# Designing a minibinder against a bacterial globin

This site on a bacterial globin posed a problem of mixed chemistry. Phenylalanines and methionines offered nonpolar surface to bury, but the site also held charged side chains and backbone groups that need water or a hydrogen-bonding partner. A binder had to cover the first kind of surface without stranding the second.

Target sequence: MQALDPFGSIYAKVGSEKPFFSLVEAFYALVEQDEILRPLYPEDLTPAKEHLALFLIQRSGGRNTYSLERGHPRMRARHMPFKIGQKERDAWVKNMNQAIGETPEFTPHKEVMQDFFSEFATFMINQPH

Starting design, a three-helix minibinder of 72 residues: QSALEQAAGLYGFMSFFQFLMDEVRKYMSSEEEVAAFVRRQAAEAAGGEASPEEIESFVRRFLRMYRKFFRQ

The two are predicted to dock like this:
């Protein structure tokens, strides 16, 4: 039996990049008002929006622009200034789930996306508590 | 923290995760290979600034993602 990557099939089913940018706009509009998450991000959210949208496009099976445009990842990984604990993870998941609900093109993929984002947000925790 | 450092930090982490996933998908067929690869890459990326415990925590968390989403 083979495991499938259902998230990796989403781009083909959605058919374009536009819903990913809509999702990311909705998500960061929520982050803008979130007292837990807002301090983790700079004043200008434009780079964060672009990075997340391109990441999701590649993760879902679209073009791999994110990897090609971003240079050698080893040097960048050691600059992880965010302190992410359970509180930040829960806020991130809550806002992402709401943004998915606001983006109709992703309704058929809601469960797959929410499952991945829950685990990815947990993966991002870098505080021992 | 400066806005540039915050953006680069999150970007760097996402970029590193995507790099690891791409290499694992292309070249590896066992969890043992994945763990060894990810451990090497995390240690190198940390540049000596991460404890062994921090590196092993990262490896365990990556393997959880791998087992759930990317293993055959």

All structures and binding effects described here were computed, not measured. Each mutant was made from the best design so far, called the reference, and compared with it. Mutated positions always belong to the binder, and the globin's residues are marked as the target's.

## Charged edges and the face of helix 1

The first mutant, R to Q at position 25 with R to N at position 64, was predicted to destabilize the complex. Binder R25 had formed a salt bridge with target D5, and binder R64 another with target E119. Neither amide kept a steady contact. Losing the bridges probably outweighed any relief from removing a positive charge near target R59.

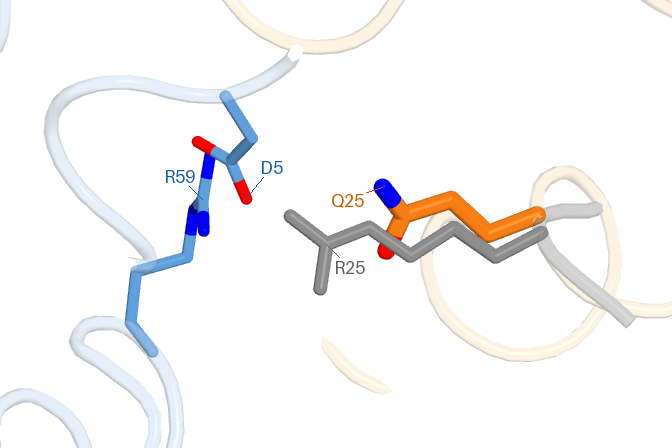
R to Q at position 25 near target D5 and R59, with the old side chain gray, the new one orange and target residues blue. The close-ups each come from a single predicted structure, whose polar contacts are dashed; the text counts only contacts that most of the models share.

Carrying M to V at position 14 and S to I at position 15, the modelled complex appeared less stable than the reference. Valine still touched target F55 but no longer reached target Y66, while isoleucine lay against target H51 and P73. Backbone hydrogen bonds linking binder positions 11 and 15 to target Y66 also disappeared, so disengagement from that tyrosine was a plausible cause.

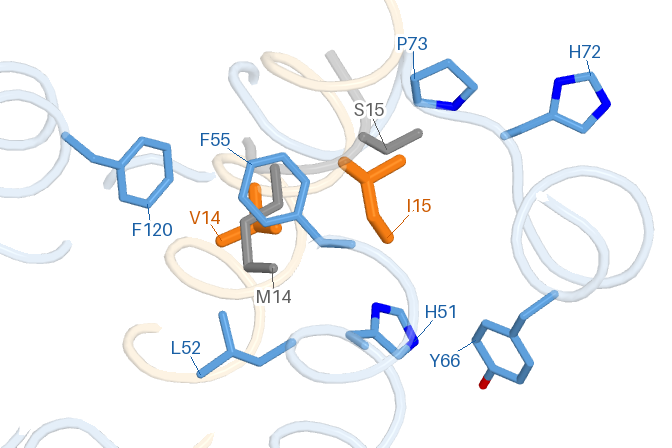
M to V at position 14 and S to I at position 15, with target H51, F55, Y66 and P73.

My read of the prediction for Y to E at position 11, G to D at 12, R to K at 25 and F to I at 70 was probably no real difference. Glutamate traded the backbone hydrogen bond with target Y66 for a hydrogen bond to target H51. Aspartate formed a salt bridge with target R76, and lysine preserved the one with target D5. Isoleucine touched target D5 instead of R59. Gains and losses may have cancelled.

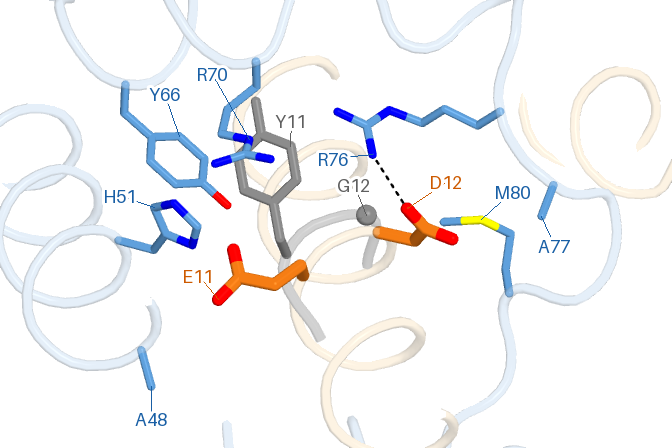
Y to E at position 11 and G to D at position 12, with target H51, Y66 and R76.

Predicted affinity for the mutant with A to V at position 3, Y to W at 11, F to M at 19 and E to D at 44 went down. Valine and tryptophan reached more of the target, but position 11 lost its backbone hydrogen bond with target Y66. Position 19 let go of target P73, and position 44 lost its salt bridge with target R74. The extra bulk apparently could not compensate.

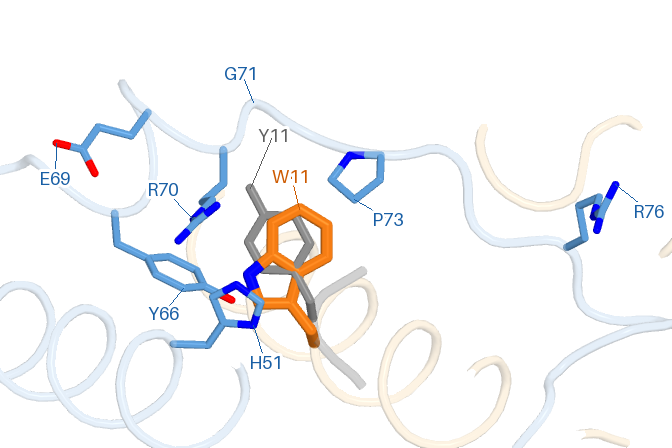
Y to W at position 11, with target H51, Y66 and P73.

## Helices 2 and 3 and the target's aromatic patch

Carrying A to D at position 45 and F to I at position 62, the binder was predicted to bind less well than the reference. The alanine had rested against target R74, and the phenylalanine against target F123. An aspartate near an arginine might look attractive, but this mutant could not be placed reliably on the target, leaving no contacts to explain the result.

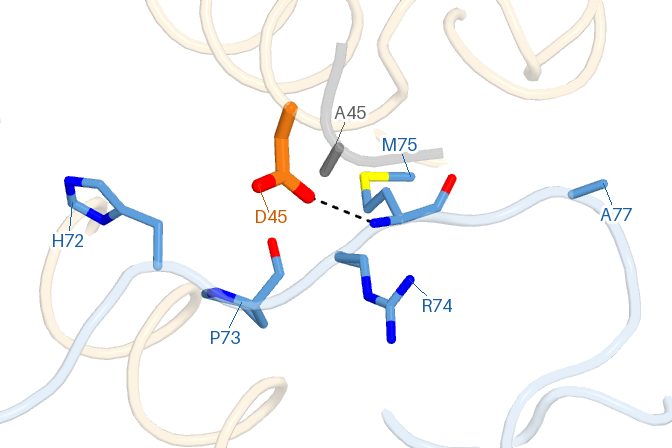
A to D at position 45, with target P73, R74 and A77.

With Y to L at position 11 and R to Q at position 61, the modelled complex stayed about as stable as before. Leucine preserved the contact with target H51 and the backbone hydrogen bond with target Y66, suggesting that the ring was dispensable. Glutamine gave up arginine's hydrogen bonds to the backbone of target F123 and I125 but bonded to target N126, perhaps an even exchange.

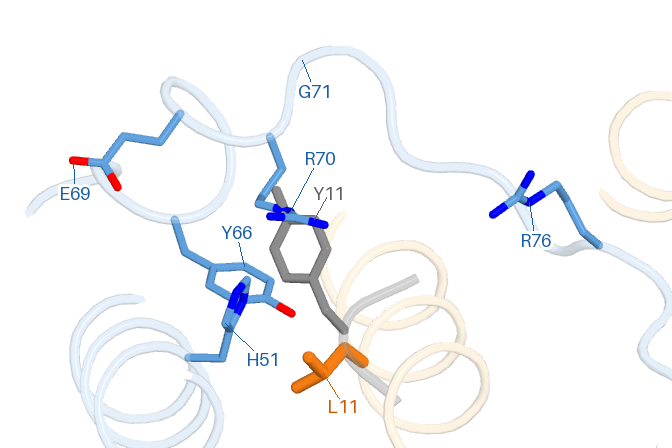
Y to L at position 11, with target H51 and Y66.

The computed outcome of Y to L at position 11, F to N at 13, M to F at 65 and F to L at 70 was a less stable complex. Asparagine kept target M124 but lost M80 and F123. The new phenylalanine missed target F120 and F123, which flexible methionine had reached, and binder L70 only grazed target R59. Since leucine at 11 had been tolerated, poorer coverage of the nonpolar patch was a likelier cause.

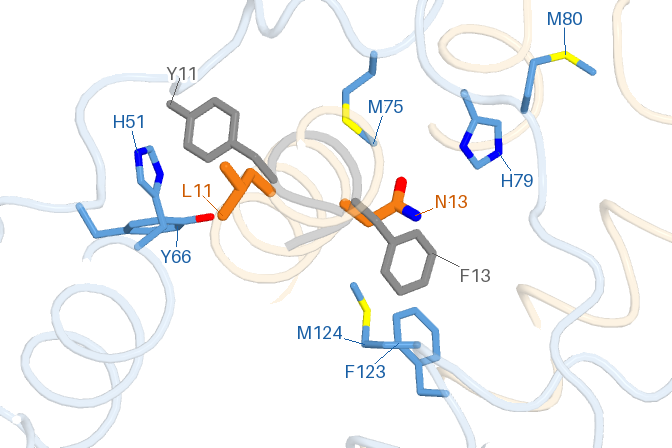
Y to L at position 11 and F to N at position 13, with target H51, M80, F123 and M124.

## Around target H51 and R59

Carrying Y to E at position 11, G to N at 12, F to Y at 19 and F to Y at 70, the modelled complex appeared more stable than the reference. Glutamate again hydrogen-bonded to target H51, asparagine made only glancing contacts, and binder Y19 lay against target H72 and P73. Binder Y70 hydrogen-bonded to target R59 and touched target F116, while binder F69 gained a backbone hydrogen bond with the same arginine.

Tyrosine plausibly suited this spot by adding a polar tip while keeping a ring, although no mutation was tested alone. All four were carried forward, and this mutant replaced the starting design as the reference.

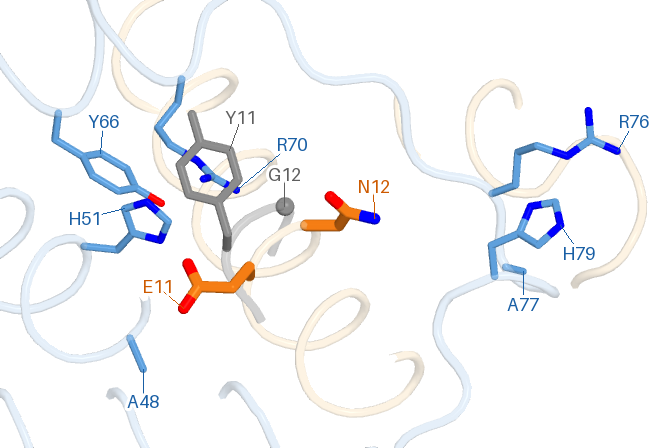
Y to E at position 11 and G to N at position 12, with target H51, R70 and H79.

My read of the prediction for E to I at position 11 and K to S at position 68 was probably a large loss in affinity. The mutations removed the side chains that hydrogen-bonded to target H51 and formed salt bridges with target D115 and E119, and no dependable binding arrangement emerged. The earlier tolerance of leucine at 11 cast suspicion on the lost lysine, without settling the matter.

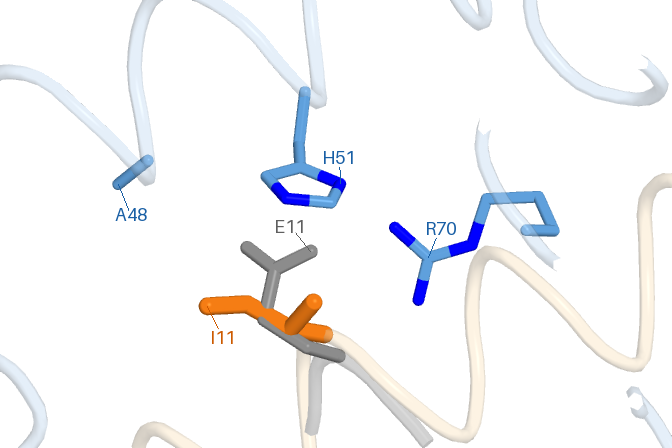
E to I at position 11, with target A48, H51 and R70.

Predicted affinity for the mutant with A to F at position 46 and Y to V at position 70 fell. Phenylalanine reached target M80, but valine lost the hydrogen bond to target R59 and the packing against target F116. Binder D22 also lost its hydrogen bond to target S67. The new nonpolar contact seemed too little to repay these losses.

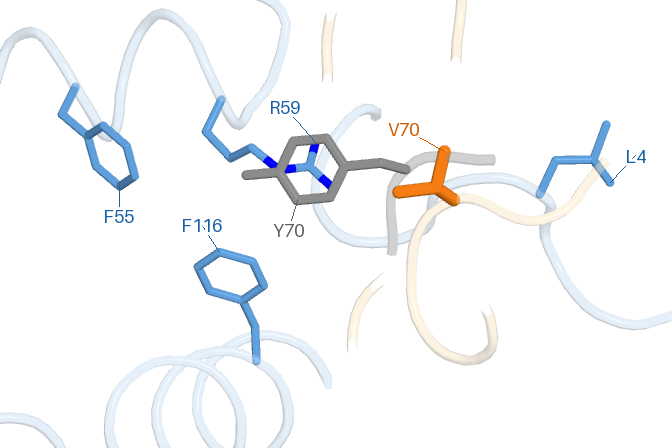
Y to V at position 70, with target R59 and F116.

## The two ends of the binder

Carrying Q to L at position 6 and L to V at position 10, the binder was essentially unchanged in predicted binding. Leucine at 6 kept target L40 and F82 and added I84, while valine at 10, like the leucine before it, only brushed the target. This edge appeared to accept modest changes among aliphatic and neutral side chains, and the reference was retained.

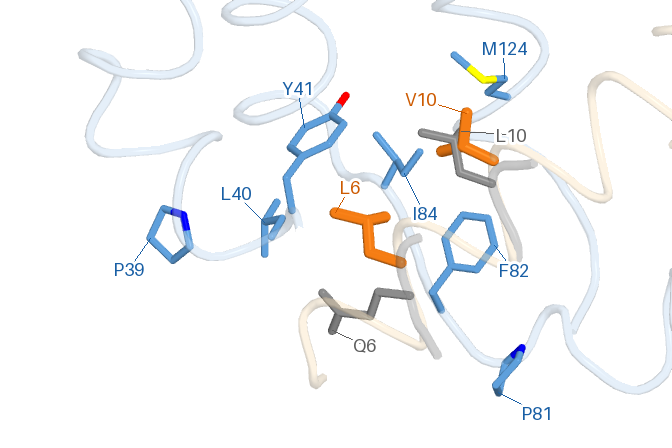
Q to L at position 6 and L to V at position 10, with target L40, F82 and I84.

Owing to F to Y at position 62 and Q to L at position 72, the modelled complex weakened. Tyrosine made fuller contact with target F123, and the terminal leucine skimmed target L4 instead of Q2 and A3. Binder Q18 lost target F55, but other contacts were gained, so the interface offered no clear explanation.

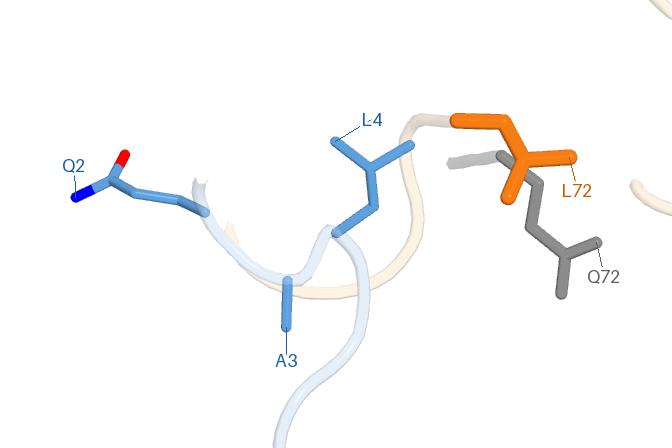
Q to L at position 72, with target Q2, A3 and L4.

The computed outcome of E to W at position 5 and Y to W at position 70 was a greatly destabilized complex. Binder W5 settled against target P81. Binder W70 still touched target R59 but hydrogen-bonded to target D5 instead and left target F116, and binder F69 lost its backbone bond with the arginine. Disruption around target R59 may have contributed, though the mutation at 5 could have shared the blame.

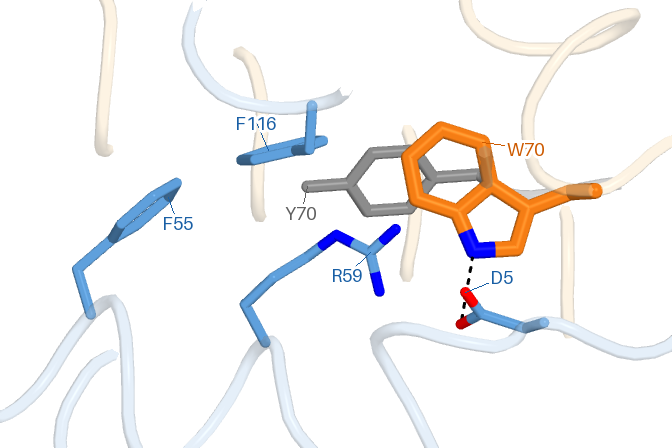
Y to W at position 70, with target D5, R59 and F116.

## The middle of helix 1 and the rim at target F123

Carrying A to L at position 3, N to D at 12, S to N at 15 and D to T at 22, the modelled complex appeared less stable than the reference. Leucine gained packing against target P39 and L40, and position 12 stayed marginal. Threonine bonded to target Q58 instead of S67. Asparagine at 15 lost the backbone hydrogen bond with target Y66, as isoleucine had, suggesting that small serine fitted this spot better.

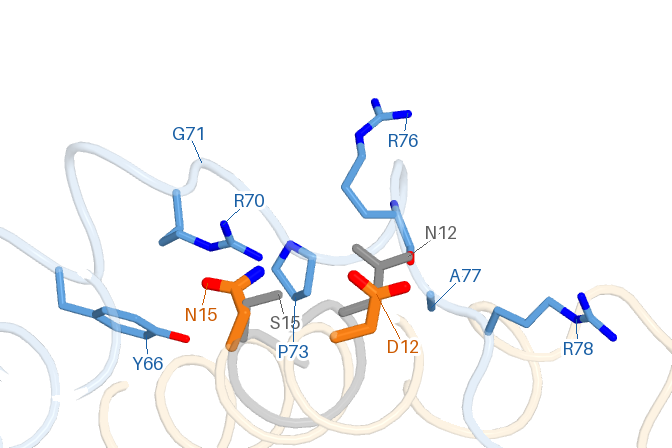
S to N at position 15 and N to D at position 12, with target Y66, R70 and P73.

My read of the prediction for Q to V at position 18, A to L at 46, R to L at 61 and R to E at 71 was probably a severe loss in affinity. Binder Q18 had lain against target F55 and Y66, and binder R61 had bonded to the backbone of target F123, which a leucine side chain cannot do. The other two positions had made little or no contact. With no trustworthy placement of the mutant, the cause remained open.

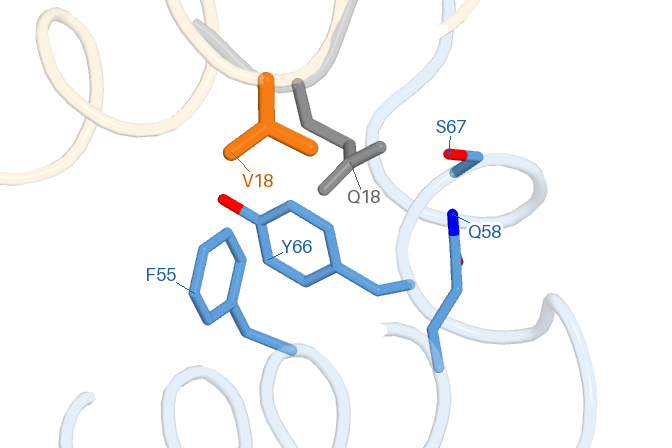
Q to V at position 18, laid onto the reference's pose, with target F55, Q58, Y66 and S67.

Predicted affinity for the mutant with F to M at position 13 and M to T at position 14 went up. Methionine kept target M80, F123 and M124 and added F82, perhaps because a flexible chain followed this nonpolar surface better than a ring. Threonine covered less than its predecessor but held target F55 and Y66, whereas valine had held only the former. Binder R61 also regained its bond to the backbone of target I125. Both mutations were carried into the new reference, with their separate contributions unknown.

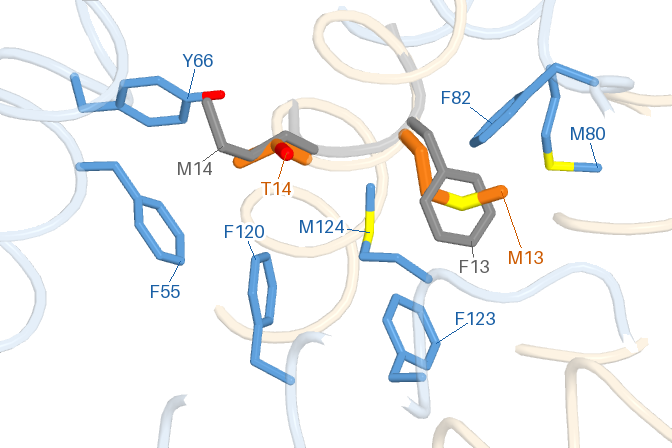
F to M at position 13 and M to T at position 14, with target F55, Y66, M80, F82 and F123.

Carrying E to P at position 44 and R to E at position 61, the binder was impaired in predicted binding relative to the reference. Glutamate still touched target F123 but could not donate arginine's hydrogen bonds to the target backbone. Binder M13 lost target F123, and binder F17 lost target F55. Position 44 made little contact either way, although proline may have strained helix 2.

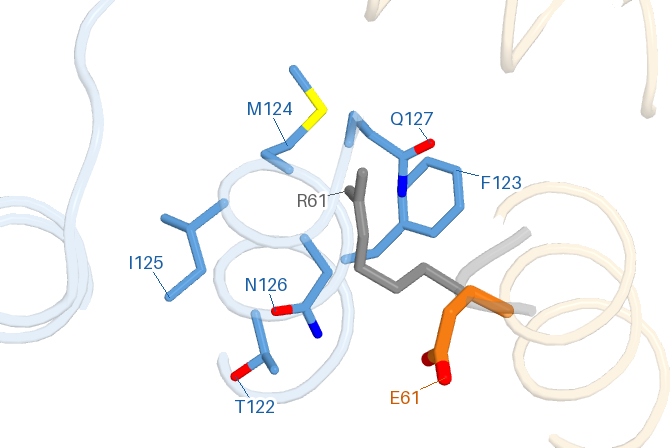
R to E at position 61, with target F123, I125 and N126.

Owing to F to M at position 17 and Y to A at position 19, the modelled complex weakened sharply. Methionine still reached target F55, F120 and F123, while alanine lost target P73. Either that loss or the removal of a ring from an aromatic cluster could have been responsible, since touching the same residues need not mean fitting them equally well.

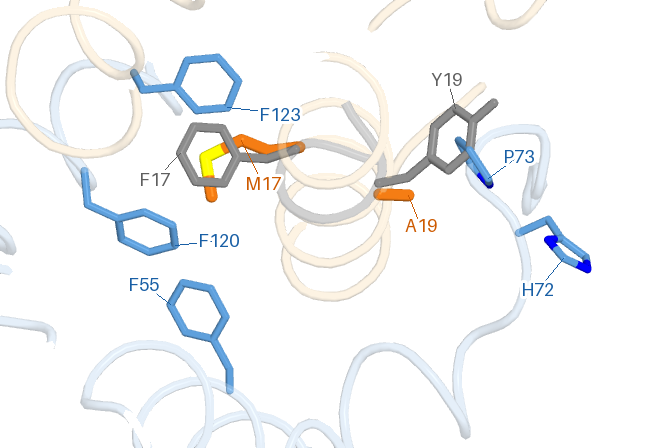
F to M at position 17 and Y to A at position 19, with target F55, P73, F120 and F123.

## The interface as a whole

The best design carried Y to E at position 11, G to N at 12, F to M at 13, M to T at 14, and F to Y at both 19 and 70. It was predicted to bind far better than the starting design, and its interface was modelled with confidence.

Final sequence: QSALEQAAGLENMTSFFQYLMDEVRKYMSSEEEVAAFVRRQAAEAAGGEASPEEIESFVRRFLRMYRKFYRQ

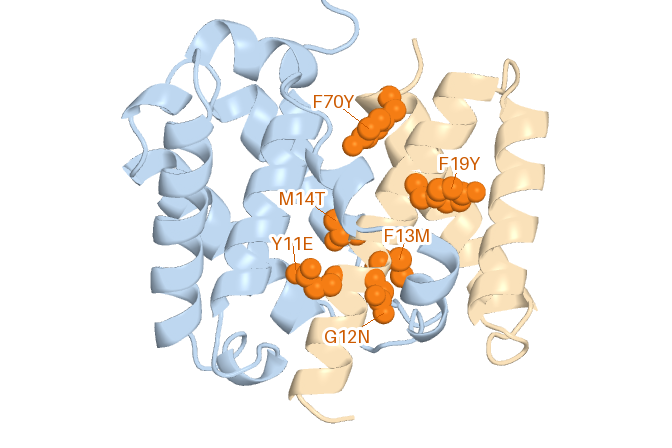
The final complex, with the target pale blue, the binder pale orange and side chains that differ from the start as orange spheres.

The predictions favored a nonpolar center: methionine at binder position 13 against target M80, F82, F123 and M124, with phenylalanine at 17 and methionine at 65 against target F120 and F123. Beside it they favored small side chains at target Y66, threonine at 14 and serine at 15, and an aromatic ring at 19 on target P73.

Around that center they favored matched polar partners: tyrosine at 70 for target R59, lysine at 68 for target D115 and E119, and a hydrogen-bond donor at 61 for the backbone near target F123. Position 11 was more permissive, with glutamate pairing with target H51 and R70 in the final model.

Because mutations always came in groups, the warnings are provisional. The predictions disfavored mutants that put asparagine at 13, enlarged 15, removed the rings at 17 and 19, placed valine or tryptophan at 70, or stripped salt bridges and hydrogen bonds without replacing them. Added nonpolar bulk at the edges did not make up for such losses.